The target is a DUF1652 domain-containing protein from Pseudomonadaceae, and the binder is a nanobody. Residues are numbered sequentially along each chain shown.

Target sequence: MNPPSCHDVAELLHRSYPLFDFTCDRQEDGRYLISLQSRYTSTPRTNVIGIHGNELRTDRQVRDLGMELICGLM

Starting design of the binder: EVQLVESGGGLVQPGGSLRLSCTTSTSIDNIFSVGWYRQAPGKQRELVASISRRGYLRYADSMKGRFTISRDNARNTVFLEMNNLTTEDTAVYYCNALVLGEDYPIPHYWGQGTQVTVSS

The predicted pose of the binder on its target:
């Protein structure tokens, strides 16, 4: 099974949630780090780690994760 | 209603370490996220770290690398390991829980806070 591409994950998140800036990196243990910050507010940037690649296999999974990460900022 | 009890604060020298604990009155699996905020005198309360129900770890970018959050679900406890502390880390540290339910706005629950003082 090919691991999900960080580029594709970040691009989908940017398209799905254009008010937020996302980055995606793969850590040495194979799990994912997603960093996010609102583009238009002064809220601080946060880094979310421990994300398994099996939660990023489909576009729906990526969008659902994105929404969960945004809700945690509220 | 969730009750949160913090412990582990205290006085430590610069470069030192502390481990904070937060025990919740309900299962952490039923809480959307549990974590830590801090407030230094004259400053706004700020996120330090949180852990979600699904186990994702969130850190404020400014805390990068020095603090580690973890949980022990069997003991309903969340930990914050703080390393290489500086005087800028001096603050009251509060445990915080976001609870999923039908209430709006989504309720935040707060502990009473534990003082961390970093001083030579």
């Amino acid at each position: 099974m090919n691991p999900p591409s960080c580029h594709d994950v970040a691009e989908l998140l940017h398209r799905s949630y254009p008010l937020f800036d996302f980055t995606c990196d793969r850590q040495e243990d194979g799990r994912y780090l997603i960093s996010l910050q609102s583009r238009y507010t002064s809220t601080p940037r946060t880094n979310v780690i421990g994300i398994h690649g099996n939660e990023l296999r489909t576009d729906r999974q990526v969008r659902d994760l994105g929404m969960e990460l945004i809700c945690g900022l509220m | 209603e969730v009750q949160l009890v913090e412990s582990g604060g205290g006085l430590v020298q610069p470069g030192g370490s502390l481990r904070l604990s937060c025990t919740t009155s309900t299962s952490i699996d039923n809480i959307f996220s549990v974590g830590w905020y801090r407030q230094a005198p004259g400053k706004q309360r700020e996120l330090v770290a949180s852990i979600s129900r699904r186990g994702y770890l969130r850190y404020a970018d400014s805390m990068k690398g020095r603090f580690t959050i973890s949980r022990d679900n069997a003991r309903n406890t969340v930990f914050l390991e703080m390393n290489n502390l500086t005087t800028e880390d001096t603050a009251v540290y509060y445990c915080n829980a976001l609870v999923l339910g039908e209430d709006y706005p989504i309720p935040h629950y707060w502990g009473q806070g534990t003082q961390v003082t970093v001083s030579s």

Every structure and every outcome described here is computed, not measured, so all statements about binding are predictions.

## Trial 1: L57->W + R58->V

Both substitutions fall in CDR2 of the starting design, which is the first current lead. L57 pairs backbone to backbone with target I49 and rests its side chain on the same residue. R58 lies along target T46, V48 and G72, and its side chain hydrogen-bonds to T46 and to the backbone of L69.

L57->W + R58->V in the binder is expected to lower affinity for the target, and by a large margin. The starting design stays the current lead. W57 keeps both contacts with I49, but V58 meets only V48. Binder Y56 also shifts from target E55 towards E68 and L69. Valine is probably too small and too nonpolar to replace what arginine did, although the pair cannot be separated here.

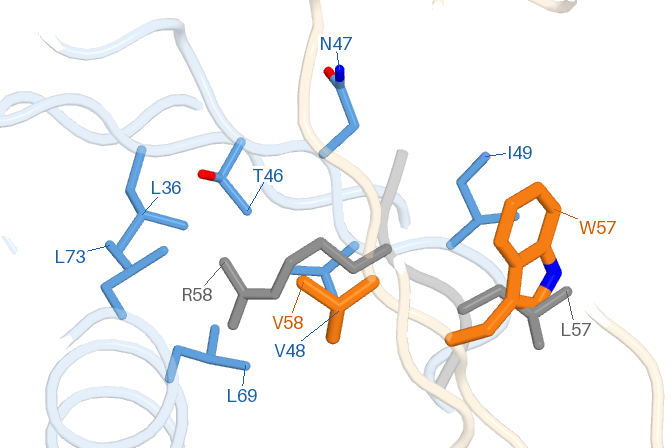
Close-up of L57->W + R58->V, with the old side chains in gray, the new ones in orange and target residues L36, T46, N47, V48, I49, L69 and L73 in blue. Dashes in these pictures mark polar contacts in a single prediction; the text counts only contacts that most of the models share.

## Trial 2: L57->I

This design changes position 57 alone. In the current lead, L57 contributes the backbone pairing with target I49 and a nonpolar side-chain contact with it.

Applied to this binder, L57->I is predicted to be detrimental to binding the target. The current lead is unchanged. I57 keeps both contacts with I49, while around it Y56 no longer rests against target E55 and D61 no longer rests against R45; Y59 gains a contact with N47. Isoleucine is as nonpolar as leucine but differently branched, so a slightly poorer fit is a plausible cause.

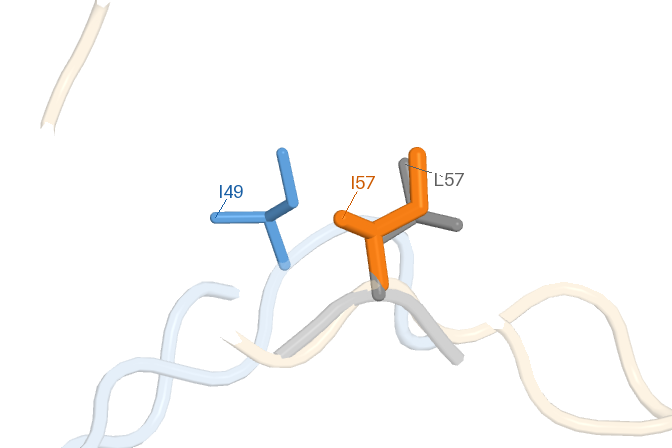
Close-up of L57->I beside target residue I49.

## Trial 3: L98->K

Position 98 is in CDR3. In the current lead, L98 makes no lasting contact with the target, so this substitution puts a long, positively charged side chain where a nonpolar one sits idle.

It is binding to the target that is assessed for the L98->K variant; the variant is predicted to bind more strongly than the current lead, and it becomes the new lead. K98 makes only light contact with target G72 and M74, and Y56 loses its hydrogen bond and side-chain contact with E55. These contacts do not fully explain the gain. One possibility is that a charged side chain simply suits this exposed edge better than leucine.

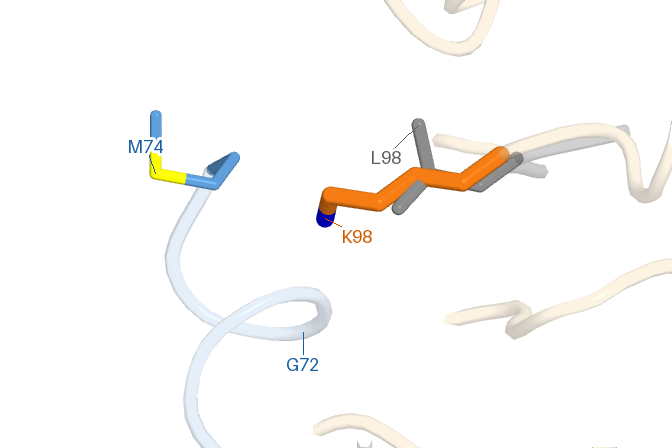
Close-up of L98->K with target residues G72 and M74.

## Trial 4: S33->I

S33 is in CDR1, next to F32. It makes no lasting contact with the target in the current lead, which now carries K98. The substitution swaps a small polar side chain for a bulky nonpolar one.

The predicted interface for S33->I is likely much worse than that of the current lead, which is retained. The model does not settle on a reliable placement for this variant, so no new contacts can be read from it. Added bulk beside F32 could disturb the loop, but that remains a guess.

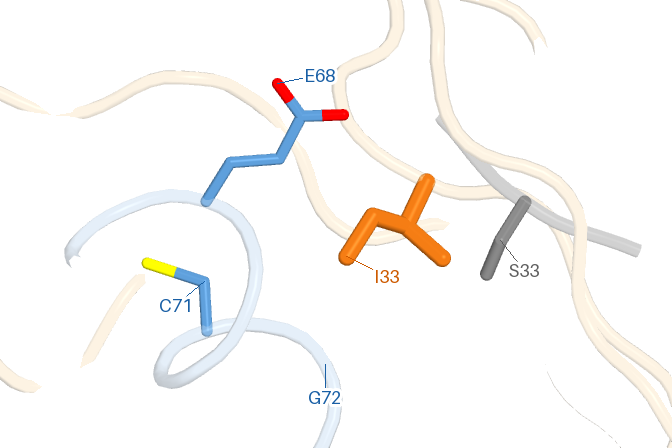
Close-up of S33->I near target residues E68, C71 and G72.

## Trial 5: L57->I

The substitution from Trial 2 returns, this time in the design carrying K98. L57 still pairs with the backbone of target I49 and covers its side chain.

If L57->I were made, binding of this binder to the target would probably be compromised, so the current lead stands. I57 again preserves both contacts with I49, and Y59 again gains one with N47. The contact list therefore shows no clear defect. That the result repeats in a second background suggests that side-chain shape matters at this position.

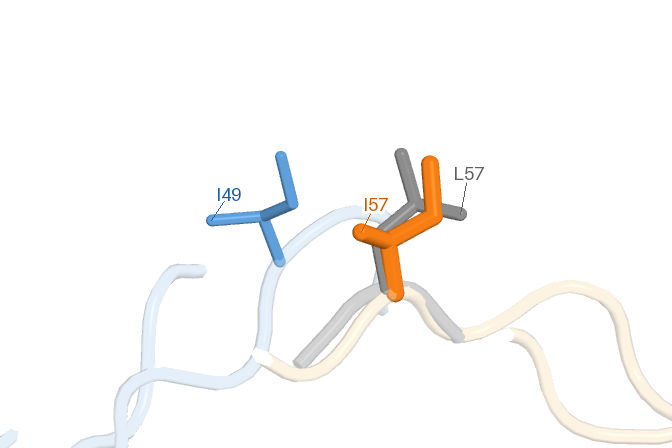
Close-up of L57->I, in the design carrying K98, beside target residue I49.

## Trial 6: F32->S

F32, in CDR1, lays its aromatic ring against target E68, C71 and G72. Serine is small and polar and has no ring.

What is modeled in this case is F32->S, and it appears to impair binding to the target severely. The current lead does not change. The variant has no dependable predicted pose, so its contacts cannot be described. The likely reason is the loss of the large aromatic surface that covered this patch.

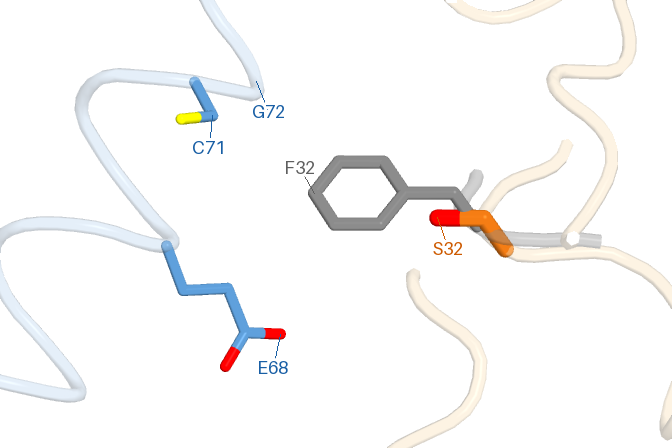
Close-up of F32->S with target residues E68, C71 and G72.

## Trial 7: F32->D

Here the same phenylalanine, with the same three target neighbors, gives way to a small, negatively charged side chain.

F32->D in the binder is expected to lower affinity for the target, though not as drastically as F32->S. The current lead is kept. D32 makes no lasting contact with the target, while the K98 side chain gains a hydrogen bond to the backbone of G72. Loss of the ring again fits the result. Aspartate's charge near target E68 may also be unfavorable, but it cannot be the main factor, since uncharged serine fares worse.

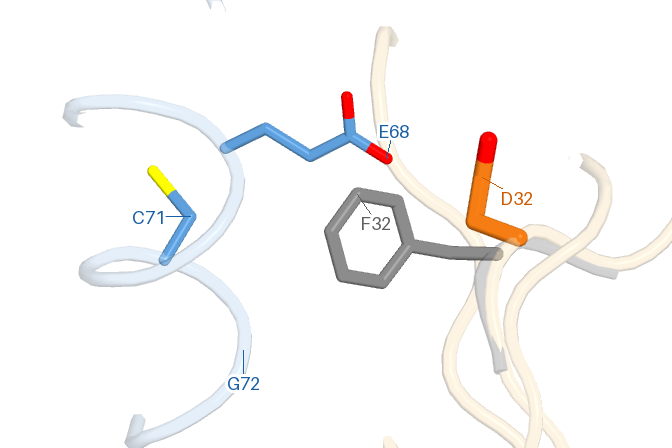
Close-up of F32->D with target residues E68, C71 and G72.

## Trial 8: R58->F + H108->N

One substitution is in CDR2 and the other in CDR3. R58 lies along target T46, V48 and G72, with side-chain hydrogen bonds to T46 and the backbone of L69. The H108 side chain hydrogen-bonds to the backbone of M74.

Applied to this binder, R58->F + H108->N is predicted to be beneficial for binding the target, and the double variant becomes the current lead. F58 gives up the arginine's hydrogen bonds but covers T46, V48, L69, G72 and L73. N108 only grazes M74. Y56 regains its contacts with E55, and K98 settles against G72. The broad aromatic ring probably suits this largely nonpolar patch, but this trial alone cannot divide the credit.

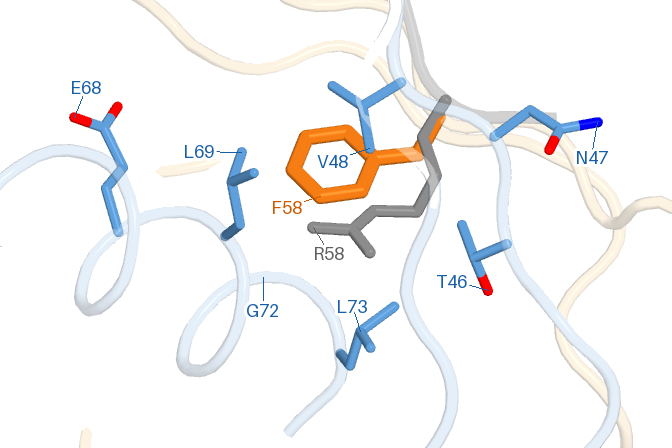
Close-up of R58->F from the double variant, with target residues T46, N47, V48, E68, L69, G72 and L73.

## Trial 9: N108->K

N108 has only a light contact with target M74 in the current lead. Lysine is longer and positively charged.

It is binding to the target that is assessed for the N108->K variant; the variant is predicted to bind about as strongly as the current lead, which is not replaced. The K108 side chain hydrogen-bonds to the backbone of M74, while K98 loses its contact with G72. The new bond and the lost contact may roughly cancel.

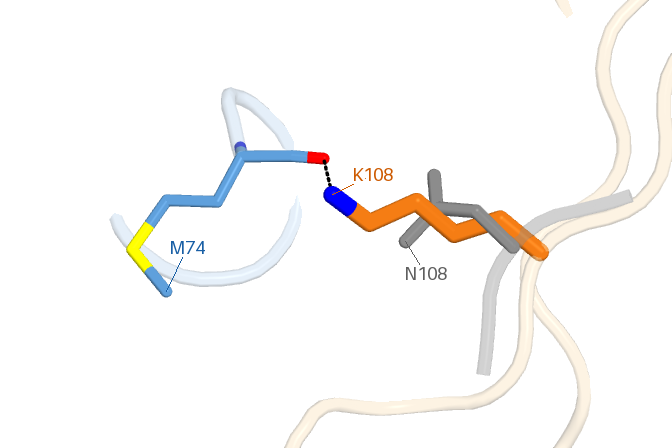
Close-up of N108->K with target residue M74.

## Trial 10: P107->V

P107 sits in CDR3 between I106 and N108 and makes no lasting contact with the target.

The predicted interface for P107->V is likely better than that of the current lead, and this design takes its place. V107 does not touch the target either. Around it, I106 now rests against M74, the K98 side chain hydrogen-bonds to the M74 backbone instead of lying against that residue, and the salt bridge to target E68 passes from R54 to R53. Any benefit must therefore be indirect, perhaps through these neighbors.

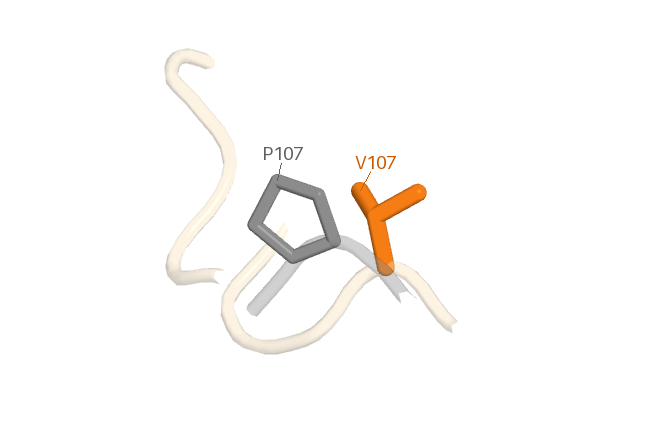
Close-up of P107->V, where no target residue is close enough to be drawn.

## Trial 11: N108->H

This substitution restores the starting residue at position 108. In the current lead, the N108 side chain hydrogen-bonds to the backbone of target M74.

If N108->H were made, binding of this binder to the target would probably be all but untouched, and the lead is not replaced. H108 makes the same kind of hydrogen bond to M74. K98 exchanges its M74 bond and G72 contact for a hydrogen bond to the G72 backbone, and R53 loses its salt bridge with E68. Both polar side chains seem to serve equally well, which hints that R58->F brought most of the gain in Trial 8, although the background has since changed.

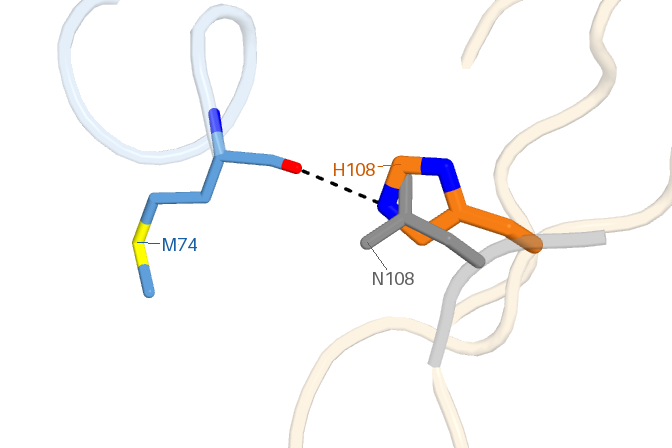
Close-up of N108->H with target residue M74.

## Trial 12: F32->N

F32 rests on target E68 and C71 in the current lead. Asparagine is polar, uncharged and much smaller.

What is modeled in this case is F32->N, and it appears to impair binding to the target. The current lead remains. N32 makes no lasting contact. S52 gains a hydrogen bond to E68, and R54 replaces R53 as its salt-bridge partner. These polar gains apparently do not make up for the missing aromatic surface.

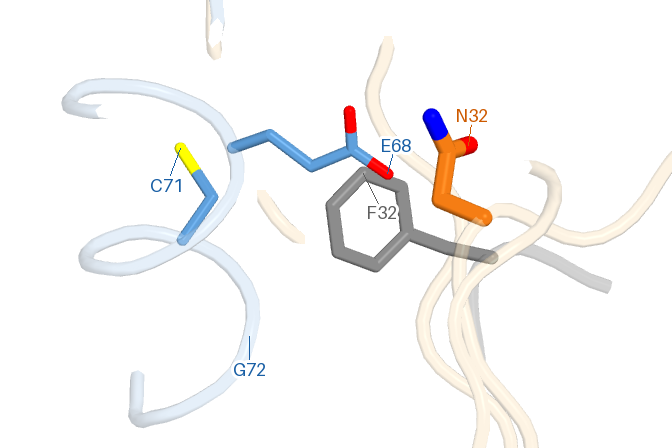
Close-up of F32->N with target residues E68, C71 and G72.

## Trial 13: R53->K + F58->M

Both positions are in CDR2. R53 forms a salt bridge with target E68, and F58 covers T46, V48, L69, G72 and L73.

R53->K + F58->M in the binder is expected to lower affinity for the target, so the current lead holds. K53 makes no lasting contact, and R54 takes over the salt bridge with E68. M58 still reaches all five residues that F58 covered. Methionine lacks an aromatic ring, which may matter, but the two effects are not separated here.

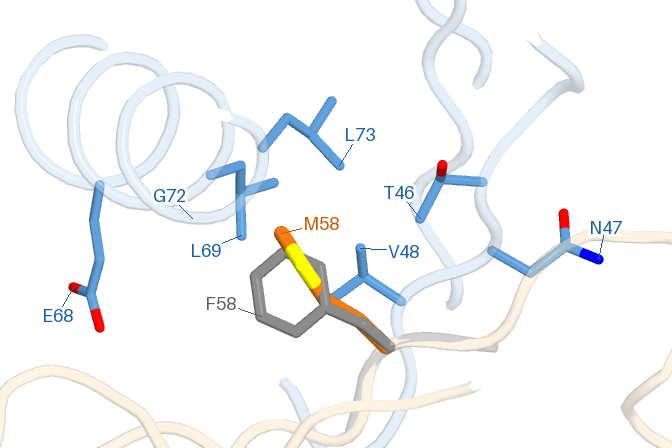
Close-up of F58->M from the double variant, with target residues T46, N47, V48, E68, L69, G72 and L73.

## Trial 14: F58->M

The second half of the previous pair is now made alone, with R53 intact and F58 covering the same five target residues.

Applied to this binder, F58->M is predicted to be detrimental to binding the target, and the lead is unchanged. M58 keeps T46, V48, L69 and G72 but loses L73. I106 moves off M74, and R54 replaces R53 at E68. F58->M is thus enough to weaken the predicted interface by itself, probably because methionine cannot match the aromatic ring; what R53->K adds stays unknown.

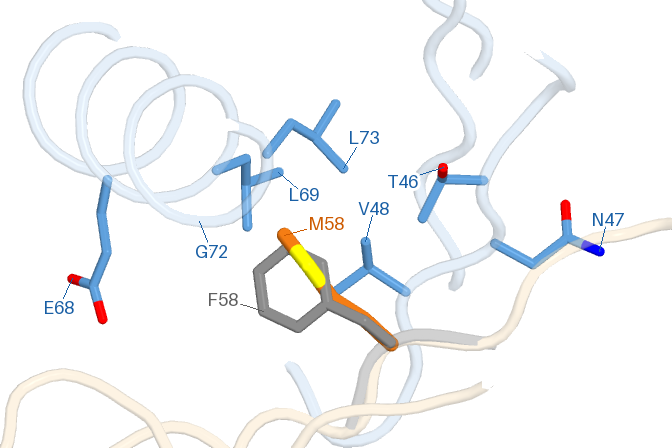
Close-up of F58->M alone, with target residues T46, N47, V48, E68, L69, G72 and L73.

## Trial 15: R54->I + L57->V

R54 lies against target E68 in the current lead, and L57 provides the backbone pairing and side-chain contact with I49.

It is binding to the target that is assessed for the R54->I + L57->V variant; the variant is predicted to bind far less strongly than the current lead, which stays in place. I54 contacts L65 and forms a hydrogen bond to E68 through its own backbone. V57 keeps no lasting contact, so the pairing with I49 is gone. That loss fits the large drop, though the share due to R54->I is unknown.

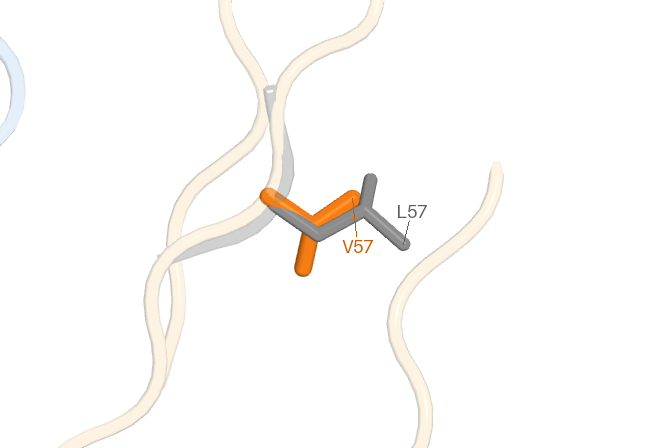
Close-up of L57->V from the double variant, with the old binder laid onto the new pose and no target residue close enough to be drawn.

## Trial 16: F58->L

F58 again covers target T46, V48, L69, G72 and L73. Leucine is nonpolar too, but smaller and without a ring.

The predicted interface for F58->L is likely far worse than that of the current lead. L58 holds on to T46 and V48 only. I106 loses M74, and R54 replaces R53 at E68. Nonpolar character alone is evidently not enough in these models; the size and aromaticity of phenylalanine probably both count.

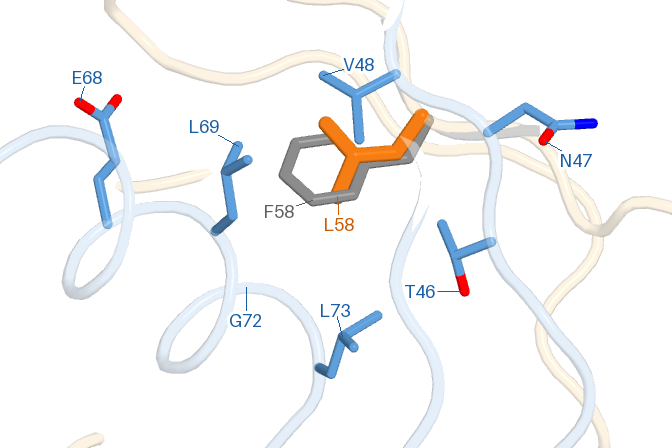
Close-up of F58->L with target residues T46, N47, V48, E68, L69, G72 and L73.

## Final design

The best design overall is the one reached in Trial 10. It carries R58->F, L98->K, P107->V and H108->N, and is predicted to bind far more strongly than the starting design.

Final design of the binder: EVQLVESGGGLVQPGGSLRLSCTTSTSIDNIFSVGWYRQAPGKQRELVASISRRGYLFYADSMKGRFTISRDNARNTVFLEMNNLTTEDTAVYYCNAKVLGEDYPIVNYWGQGTQVTVSS

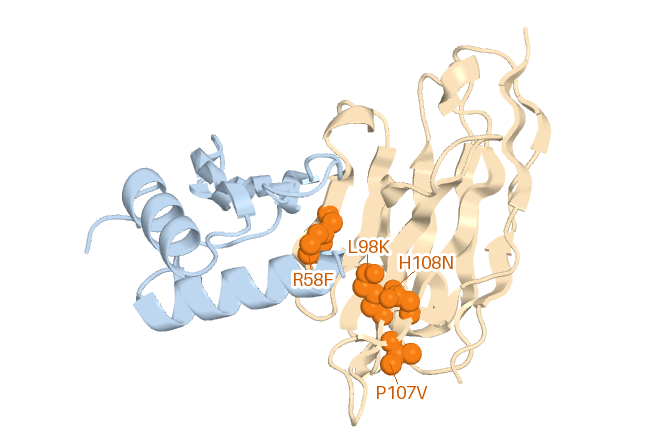
The whole final complex, with the target in pale blue, the binder in pale orange and the side chains that differ from the start shown as orange spheres.

## What this target wants from a binder

The predictions favor a nanobody whose CDR2 pairs with the target strand at N47 and I49 and whose aromatic side chains cover the nonpolar surface beside it. Position 58 favors phenylalanine, which spans T46, V48, L69, G72 and L73. Methionine and leucine both fall short, and valine fared badly in a pair. Position 57 favors leucine: isoleucine is worse even with its contacts kept, and valine appears in a far weaker pair that loses the strand pairing.

Position 32 needs a large aromatic side chain against E68 and C71; serine, aspartate and asparagine all weaken the prediction. Target E68 is acidic and regularly draws an arginine from position 53 or 54, but no trial isolates either one.

In CDR3, lysine is favored over leucine at 98, and valine over proline at 107, though the contacts explain neither fully. Position 108 is tolerant: asparagine, histidine and lysine score alike in the predictions, each able to hydrogen-bond to the backbone of M74. What to avoid is a small or polar residue at 32, a smaller or non-aromatic one at 58, a branched substitute for leucine at 57, and isoleucine at 33.